# A helical minibinder on Pseudomonas profilin

The binder covered a largely hydrophobic surface of Pseudomonas profilin, where helices from the two ends of the target chain lay beside a pair of glutamates. This 92-residue minibinder met that surface mainly with its first two helices.

Target sequence: MNTWQSYVDLNLVGAGLEHAAILGYDGQVWACSAGFAPSLEEITVLHSLFDLPLSALRYGFILDRRKYFTLYVNAHGLLGRRGSRGCVCIKTPEELVIGVYNEELHGSKALKIVETFTDYLRILSF

Starting binder: MSEAERRAEARRQAILFRKLAAHLLARLRRKLARLIDRGETMPAEKIAEIRGLIDHMEANVDLDEMTPEERRQFAEDLRLSRELIDRVEAMR

Folding the sequences together gives this model.
């Protein structure tokens, strides 16, 4: 465990997210908060939905065995909601970053937390 | 929140930002080293963006929350990162 895991635990979860993960595109888990365990199948489907926005909007997606209804999707971002819980999924050219929030954190704040980190990662995508 | 709590939070955030900056600079150096090894370079716009990131990290690290050893290590991280981007720029 190292800077990525410290960042997930302290800067993402510590900022108010219920869970967070930083994943490589080939299923590598760079860091993941305790108790959050999205499967490889779930991550593979999620990756495809960035290129299939109508399917994402129509069918939603599943992470850690929980189904989310899609609120917003584009080539880089996918936002989901289920009851009082939501998730923010943002991809960069090399990583997928996931944040899960509950009623203690507004979704717009959850989005800002994840976006700030992914903005740094995009600069380093070369 | 009390003044003591605000100071403790600010110190925590300063430590976390420094750790993030060190991690991103290390990642940057690894990626630049790979470009150099492959004899590749990058557009001037991307070089400028990377220098801006390095400058941003330097400007926003809280030196007052660092020991002298930590300050020396961070300065070395910046220097090495700038050395590598200078080499990539020279390859253009």
């Amino acid at each position: 465990m190292n800077t990525w895991q410290s960042y997930v635990d302290l800067n993402l979860v510590g900022a108010g997210l219920e869970h967070a993960a930083i994943l490589g595109y080939d299923g590598q888990v760079w860091a993941c908060s305790a108790g959050f365990a999205p499967s490889l199948e779930e991550i593979t489907v999620l990756h495809s939905l960035f290129d299939l926005p109508l399917s994402a909007l129509r069918y939603g997606f599943i992470l850690d065995r929980r189904k989310y209804f899609t609120l917003y999707v584009n080539a880089h971002g996918l936002l989901g909601r289920r009851g009082s819980r939501g998730c923010v999924c943002i991809k960069t050219p090399e990583e997928l970053v996931i944040g899960v929030y509950n009623e203690e954190l507004h979704g717009s704040k959850a989005l800002k937390i994840v976006e700030t980190f992914t903005d740094y990662l995009r600069i380093l995508s070369f | 929140m009390s003044e003591a709590e605000r100071r403790a939070e600010a110190r925590r955030q300063a430590i976390l930002f420094r750790k993030l900056a060190a991690h991103l600079l290390a990642r940057l150096r690894r990626k630049l080293a790979r470009l150099i090894d492959r004899g590749e370079t990058m557009p001037a716009e991307k070089i400028a963006e990377i220098r801006g990131l390095i400058d941003h990290m330097e400007a926003n690290v809280d030196l007052d929350e660092m020991t002298p050893e930590e300050r020396r290590q961070f300065a070395e991280d910046l220097r090495l990162s700038r050395e590598l981007i200078d080499r990539v720029e020279a390859m253009r």

Each design was made from, and compared with, the best one so far, called the reference. All structures and changes in binding described here were predicted, and none was measured. Replacements always refer to binder residues.

## 1. L28Y

Binder L28, in helix 1, rested against the target's L124 and F126. Its replacement by tyrosine was predicted to be strongly affinity-reducing. No reliable pose emerged, so any explanation is tentative, but a large polar ring may not have fitted the leucine's space.

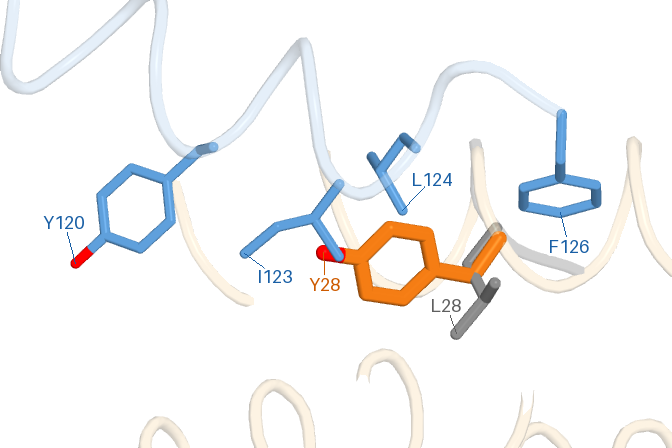
L28Y is overlaid on the earlier pose near target Y120, I123, L124 and F126, with the old side chain gray, the new one orange and the target blue. In every panel, a dashed line is a polar contact in that particular model; the text follows the consensus of the predictions, so the two can differ.

## 2. E49W

In helix 2, binder E49 lay against target I123. As a result of E49W, predicted affinity fell sharply. The complex could not be modelled with confidence. Tryptophan may have been too bulky, or the glutamate's charge may have mattered.

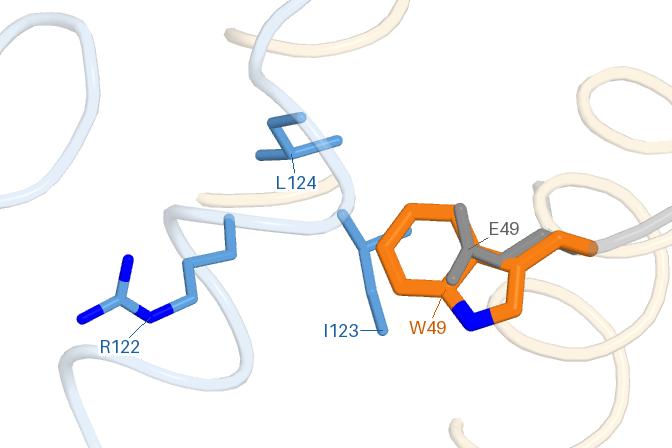
E49W is overlaid on the earlier pose beside target R122, I123 and L124.

## 3. F17M and L20F

Binder F17 only grazed target Y120, whereas L20 nestled among the target's Y7, F117 and Y120. The predicted outcome of F17M with L20F was a large loss of affinity. M17 made no lasting contact, and F20 reached target T3 but left Y120, as did binder L24. The larger ring may have displaced helix 1, although neither replacement was tested alone.

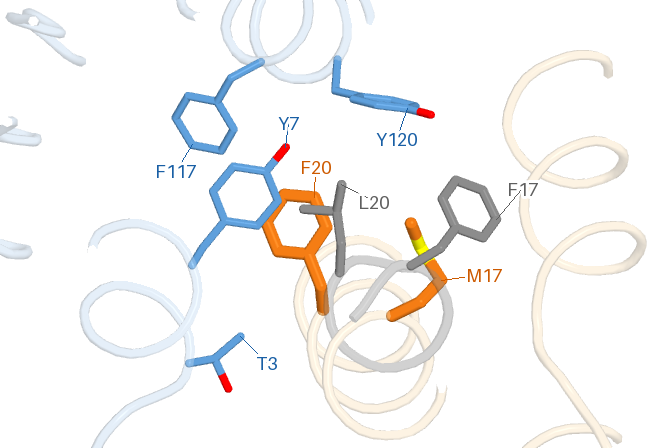
L20F and F17M are shown with target T3, Y7, F117 and Y120.

## 4. L32V and E49F

Binder L32 touched target F126, and E49 touched target I123. The L32V/E49F variant was expected to bind far more weakly, and it had no dependable pose. The aromatic at 49 recalled design 2, but the shorter valine could also have weakened packing.

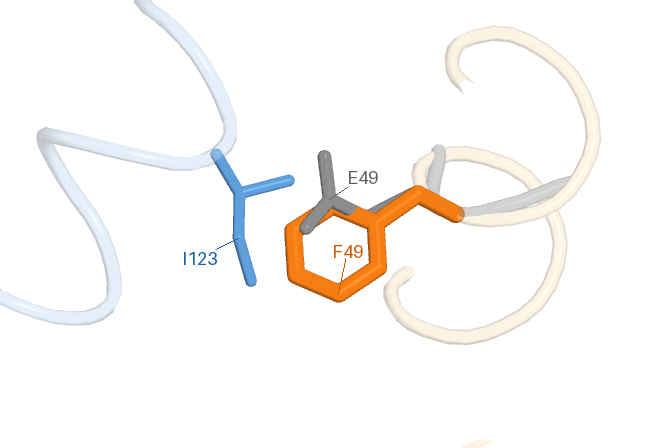
E49F is overlaid on the earlier pose next to target I123.

## 5. K31Y

Binder K31 formed a salt bridge with target E94, and both packed against and hydrogen-bonded to the backbone of target L124 and F126. Judged against the reference, K31Y greatly diminished predicted binding. Its placement was uncertain, but tyrosine probably could not substitute for a flexible, positively charged side chain serving several partners.

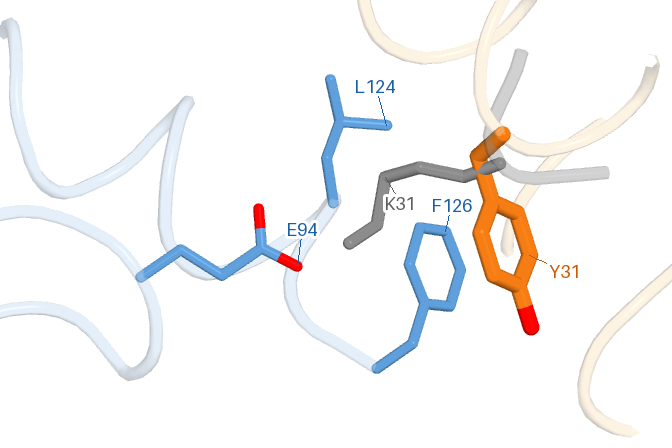
K31Y is shown with target E94, L124 and F126.

## 6. H23R and K31F

Binder H23 sat against target T3 and W4, while K31 linked target E94 to the chain's end. Together, H23R and K31F were predicted to be severely affinity-reducing. No trustworthy pose resulted. Losing the lysine could have been enough, so this said little about arginine at 23.

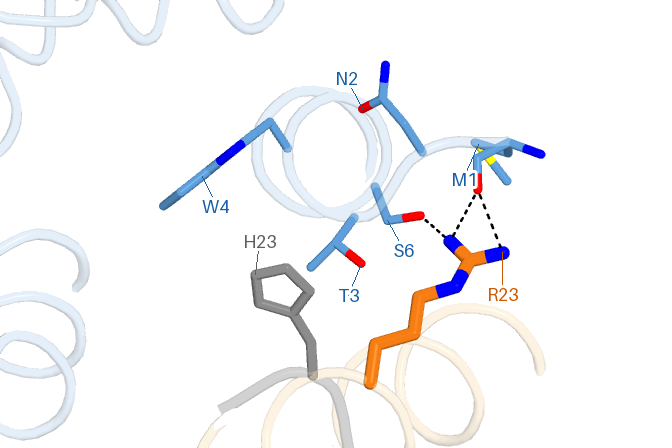
H23R is shown with target M1, N2, T3, W4 and S6.

## 7. H23L

Here binder H23, the neighbor of target T3 and W4, was replaced alone. With H23L, predicted affinity increased, and this design became the reference. Leucine kept both contacts and added target Y7, while binder L16 gained a backbone hydrogen bond with target N11. A nonpolar side chain probably suited these aromatic surroundings better than histidine.

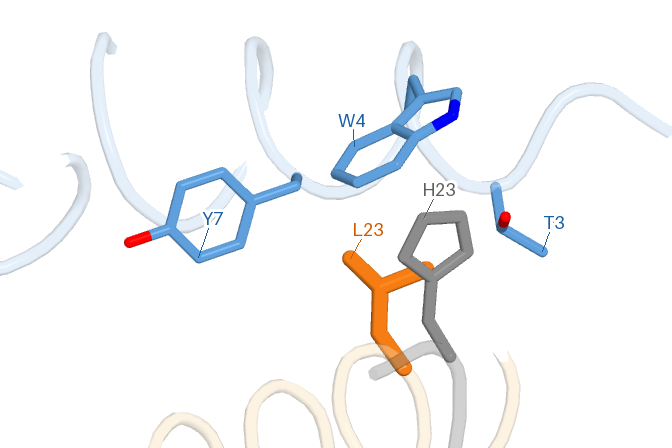
H23L is shown with target T3, W4 and Y7.

## 8. L16F and L20Y

Binder L16 touched target L10 and N11, and L20 met target Y7, F117 and Y120. For L16F with L20Y, the prediction was a steep loss of affinity. F16 merely brushed target N11, and Y20 retained only target Y7. The rings apparently seated less well than the leucines, though their separate effects were unresolved.

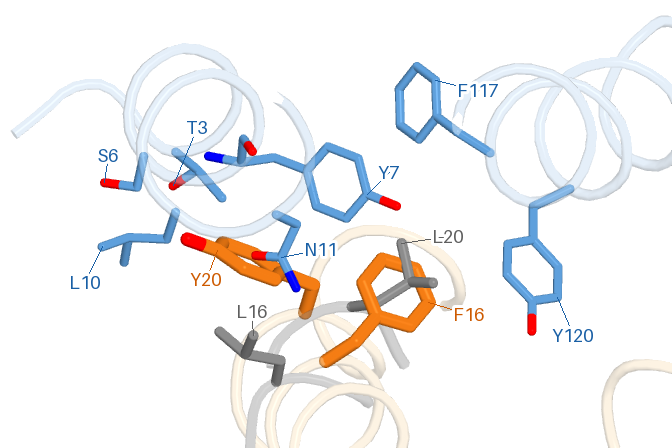
L20Y and L16F are shown with target T3, S6, Y7, L10, N11, F117 and Y120.

## 9. R12E and L24A

Binder R12 skimmed target L10, G14 and A15, while L24 pressed against target Y120 and L124. The R12E/L24A variant was modelled as binding much more weakly. E12 had no persistent contact, and A24 scarcely reached target L124. Lost hydrophobic packing seemed the likelier cause, but the charge reversal could have contributed.

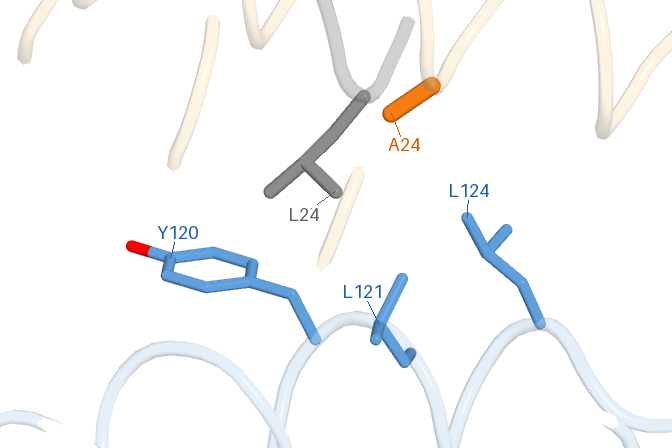
L24A is shown with target Y120, L121 and L124.

## 10. K31F

In the reference, binder K31 paired with target E94, hydrogen-bonded to the backbone of target L124 and leaned on target F126. Against that design, K31F alone greatly diminished predicted binding, leaving no credible pose. Both aromatics had now fared poorly here as single replacements, suggesting that ring packing could not make up for lysine's polar interactions.

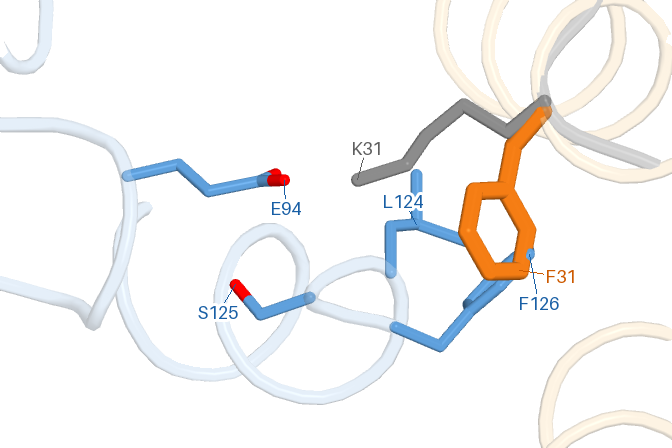
K31F is overlaid on the earlier pose near target E94, L124, S125 and F126.

## 11. E49A and L53I

In helix 2, binder E49 touched target I123, and L53 spanned target Y120, I123 and L124. E49A with L53I was computed to be strongly affinity-reducing. Alanine hardly reached target I123, and isoleucine lost target L124, as did binder R27. Shortening one side chain and moving the other's branch point plausibly loosened the fit, in unknown proportions.

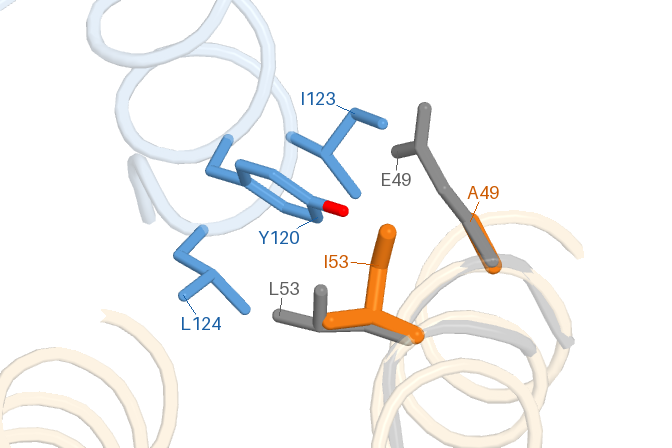
L53I and E49A are shown with target Y120, I123 and L124.

## 12. L23I and R27T

Binder L23 touched target T3, W4 and Y7. Binder R27 lay along target W4, W30 and L124 and formed salt bridges with E94 and E95. Following L23I and R27T, predicted affinity decreased. Isoleucine kept the leucine's partners, but threonine lost W30 and both salt bridges. That pointed toward arginine's reach and charge, without isolating them.

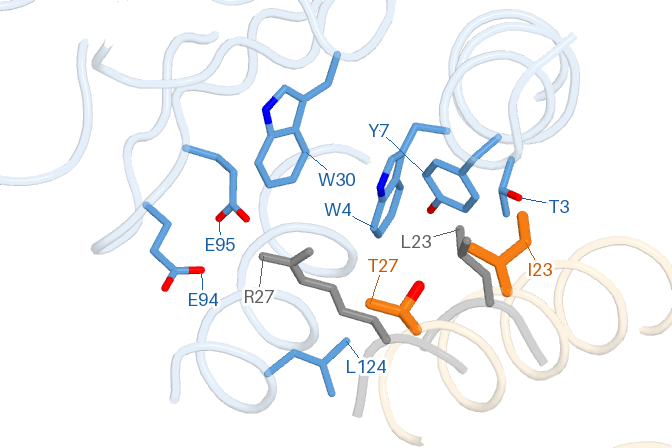
R27T and L23I are shown with target T3, W4, Y7, W30, E94, E95 and L124.

## 13. L20N and M42L

Binder L20 faced target Y7, F117 and Y120, and the binder's loop residue M42 touched target F126. The predicted outcome of L20N with M42L was a loss of affinity. L42 kept its partner, but N20 shifted to target L10 and N11, and neighboring helix 1 contacts rearranged. A small polar amide probably suited the aromatic cluster poorly, although M42L may have shared in the effect.

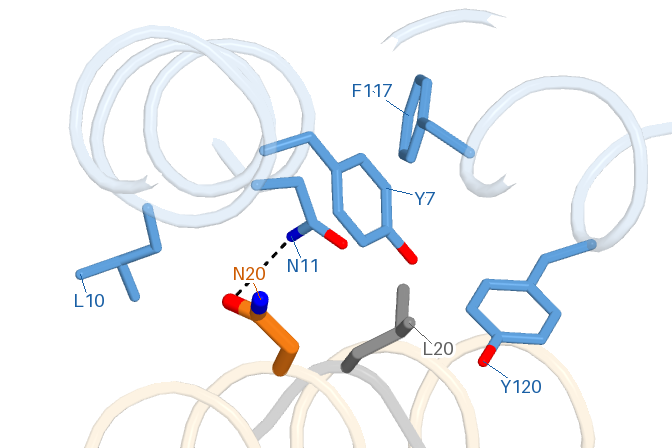
L20N is shown with target Y7, L10, N11, F117 and Y120.

## 14. A26E

Binder A26, in helix 1, had no lasting contact with the target. The A26E variant was predicted to bind better and became the reference, retaining H23L. Glutamate formed a hydrogen bond with target T3, so its length and polarity probably helped at this edge of the interface.

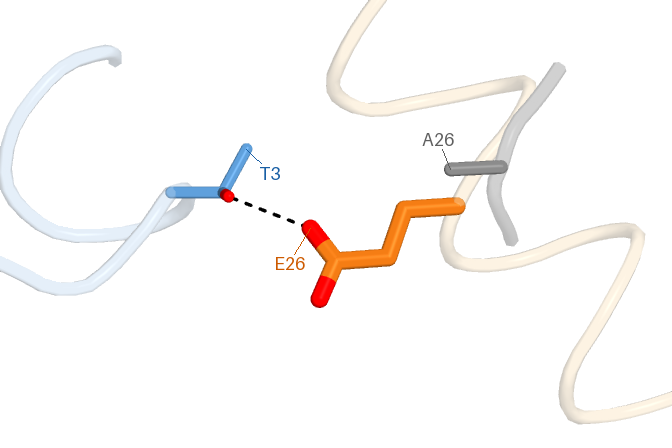
A26E is shown beside target T3.

## 15. L53W

Binder L53 rested on target Y120, I123 and L124. Relative to the reference, L53W greatly diminished predicted binding. Tryptophan lost target Y120, which binder M57 now touched, and binder E49 left target I123. Taken with design 11, this suggested that the site favored leucine's particular shape.

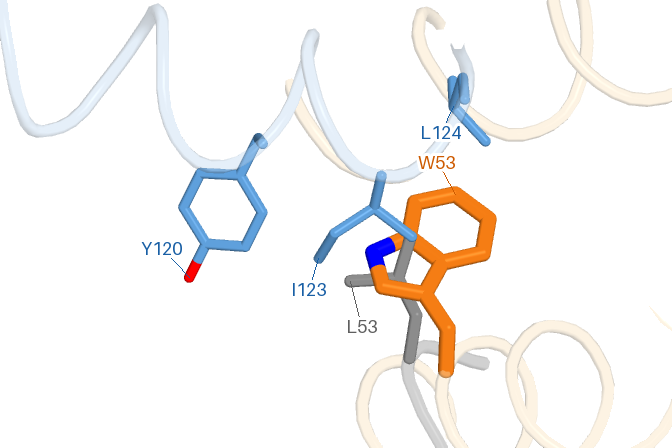
L53W is shown with target Y120, I123 and L124.

## 16. R18Y and R51Y

Neither binder R18, in helix 1, nor R51, in helix 2, touched the target consistently. R18Y with R51Y was predicted to be affinity-enhancing, and both were carried forward. The tyrosines made no stable target contacts either. Binder K19 and L23 picked up target N2, while L23 lost target Y7 and R27 lost target W4. These shifts did not clearly explain the gain, and neither replacement could be credited alone.

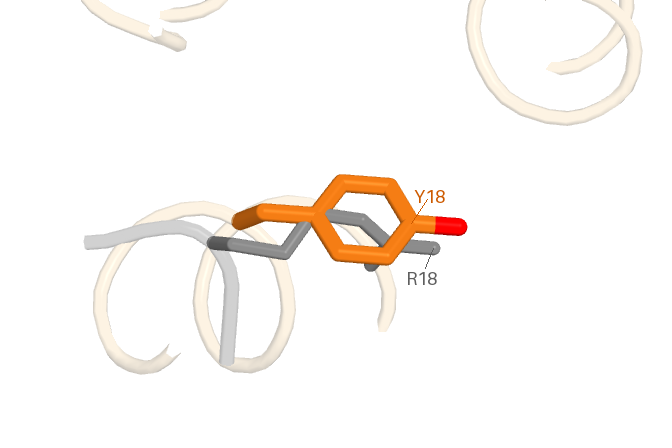
R18Y is shown, with no target residue close enough to be drawn.

## What the target favored

Design 16, carrying R18Y, H23L, A26E and R51Y, was the best overall. It had a confidently modelled interface and was predicted to bind far better than the starting binder, although the hydrogen bond from E26 was not among its final contacts.

Final binder: MSEAERRAEARRQAILFYKLAALLLERLRRKLARLIDRGETMPAEKIAEIYGLIDHMEANVDLDEMTPEERRQFAEDLRLSRELIDRVEAMR

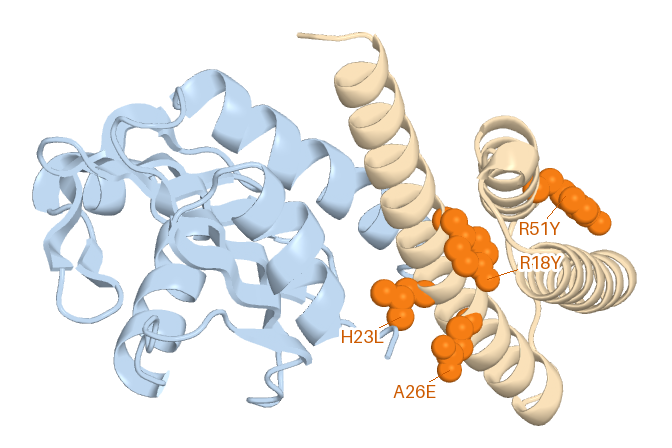
The final complex is shown with the target pale blue, the binder pale orange and side chains differing from the start as orange spheres.

The predictions favored leucines against the target's hydrophobic surface: binder L23 at target T3 and W4, L28 at target L124 and F126, and L53 at target Y120, I123 and L124. Paired replacements suggested the same for binder positions 16, 20 and 24. They also favored long, positive side chains facing target E94 and E95, namely binder K31 and, less conclusively, R27. At the margins, glutamate was preferred at binder positions 26 and 49.

The predictions argued against aromatics at binder positions 28, 31, 49 and 53, and probably 16 and 20, and more tentatively against shortening 24 or 27 or placing a small polar residue at 20. Tyrosines were favored only as a pair away from the contact surface, for reasons that remained unclear.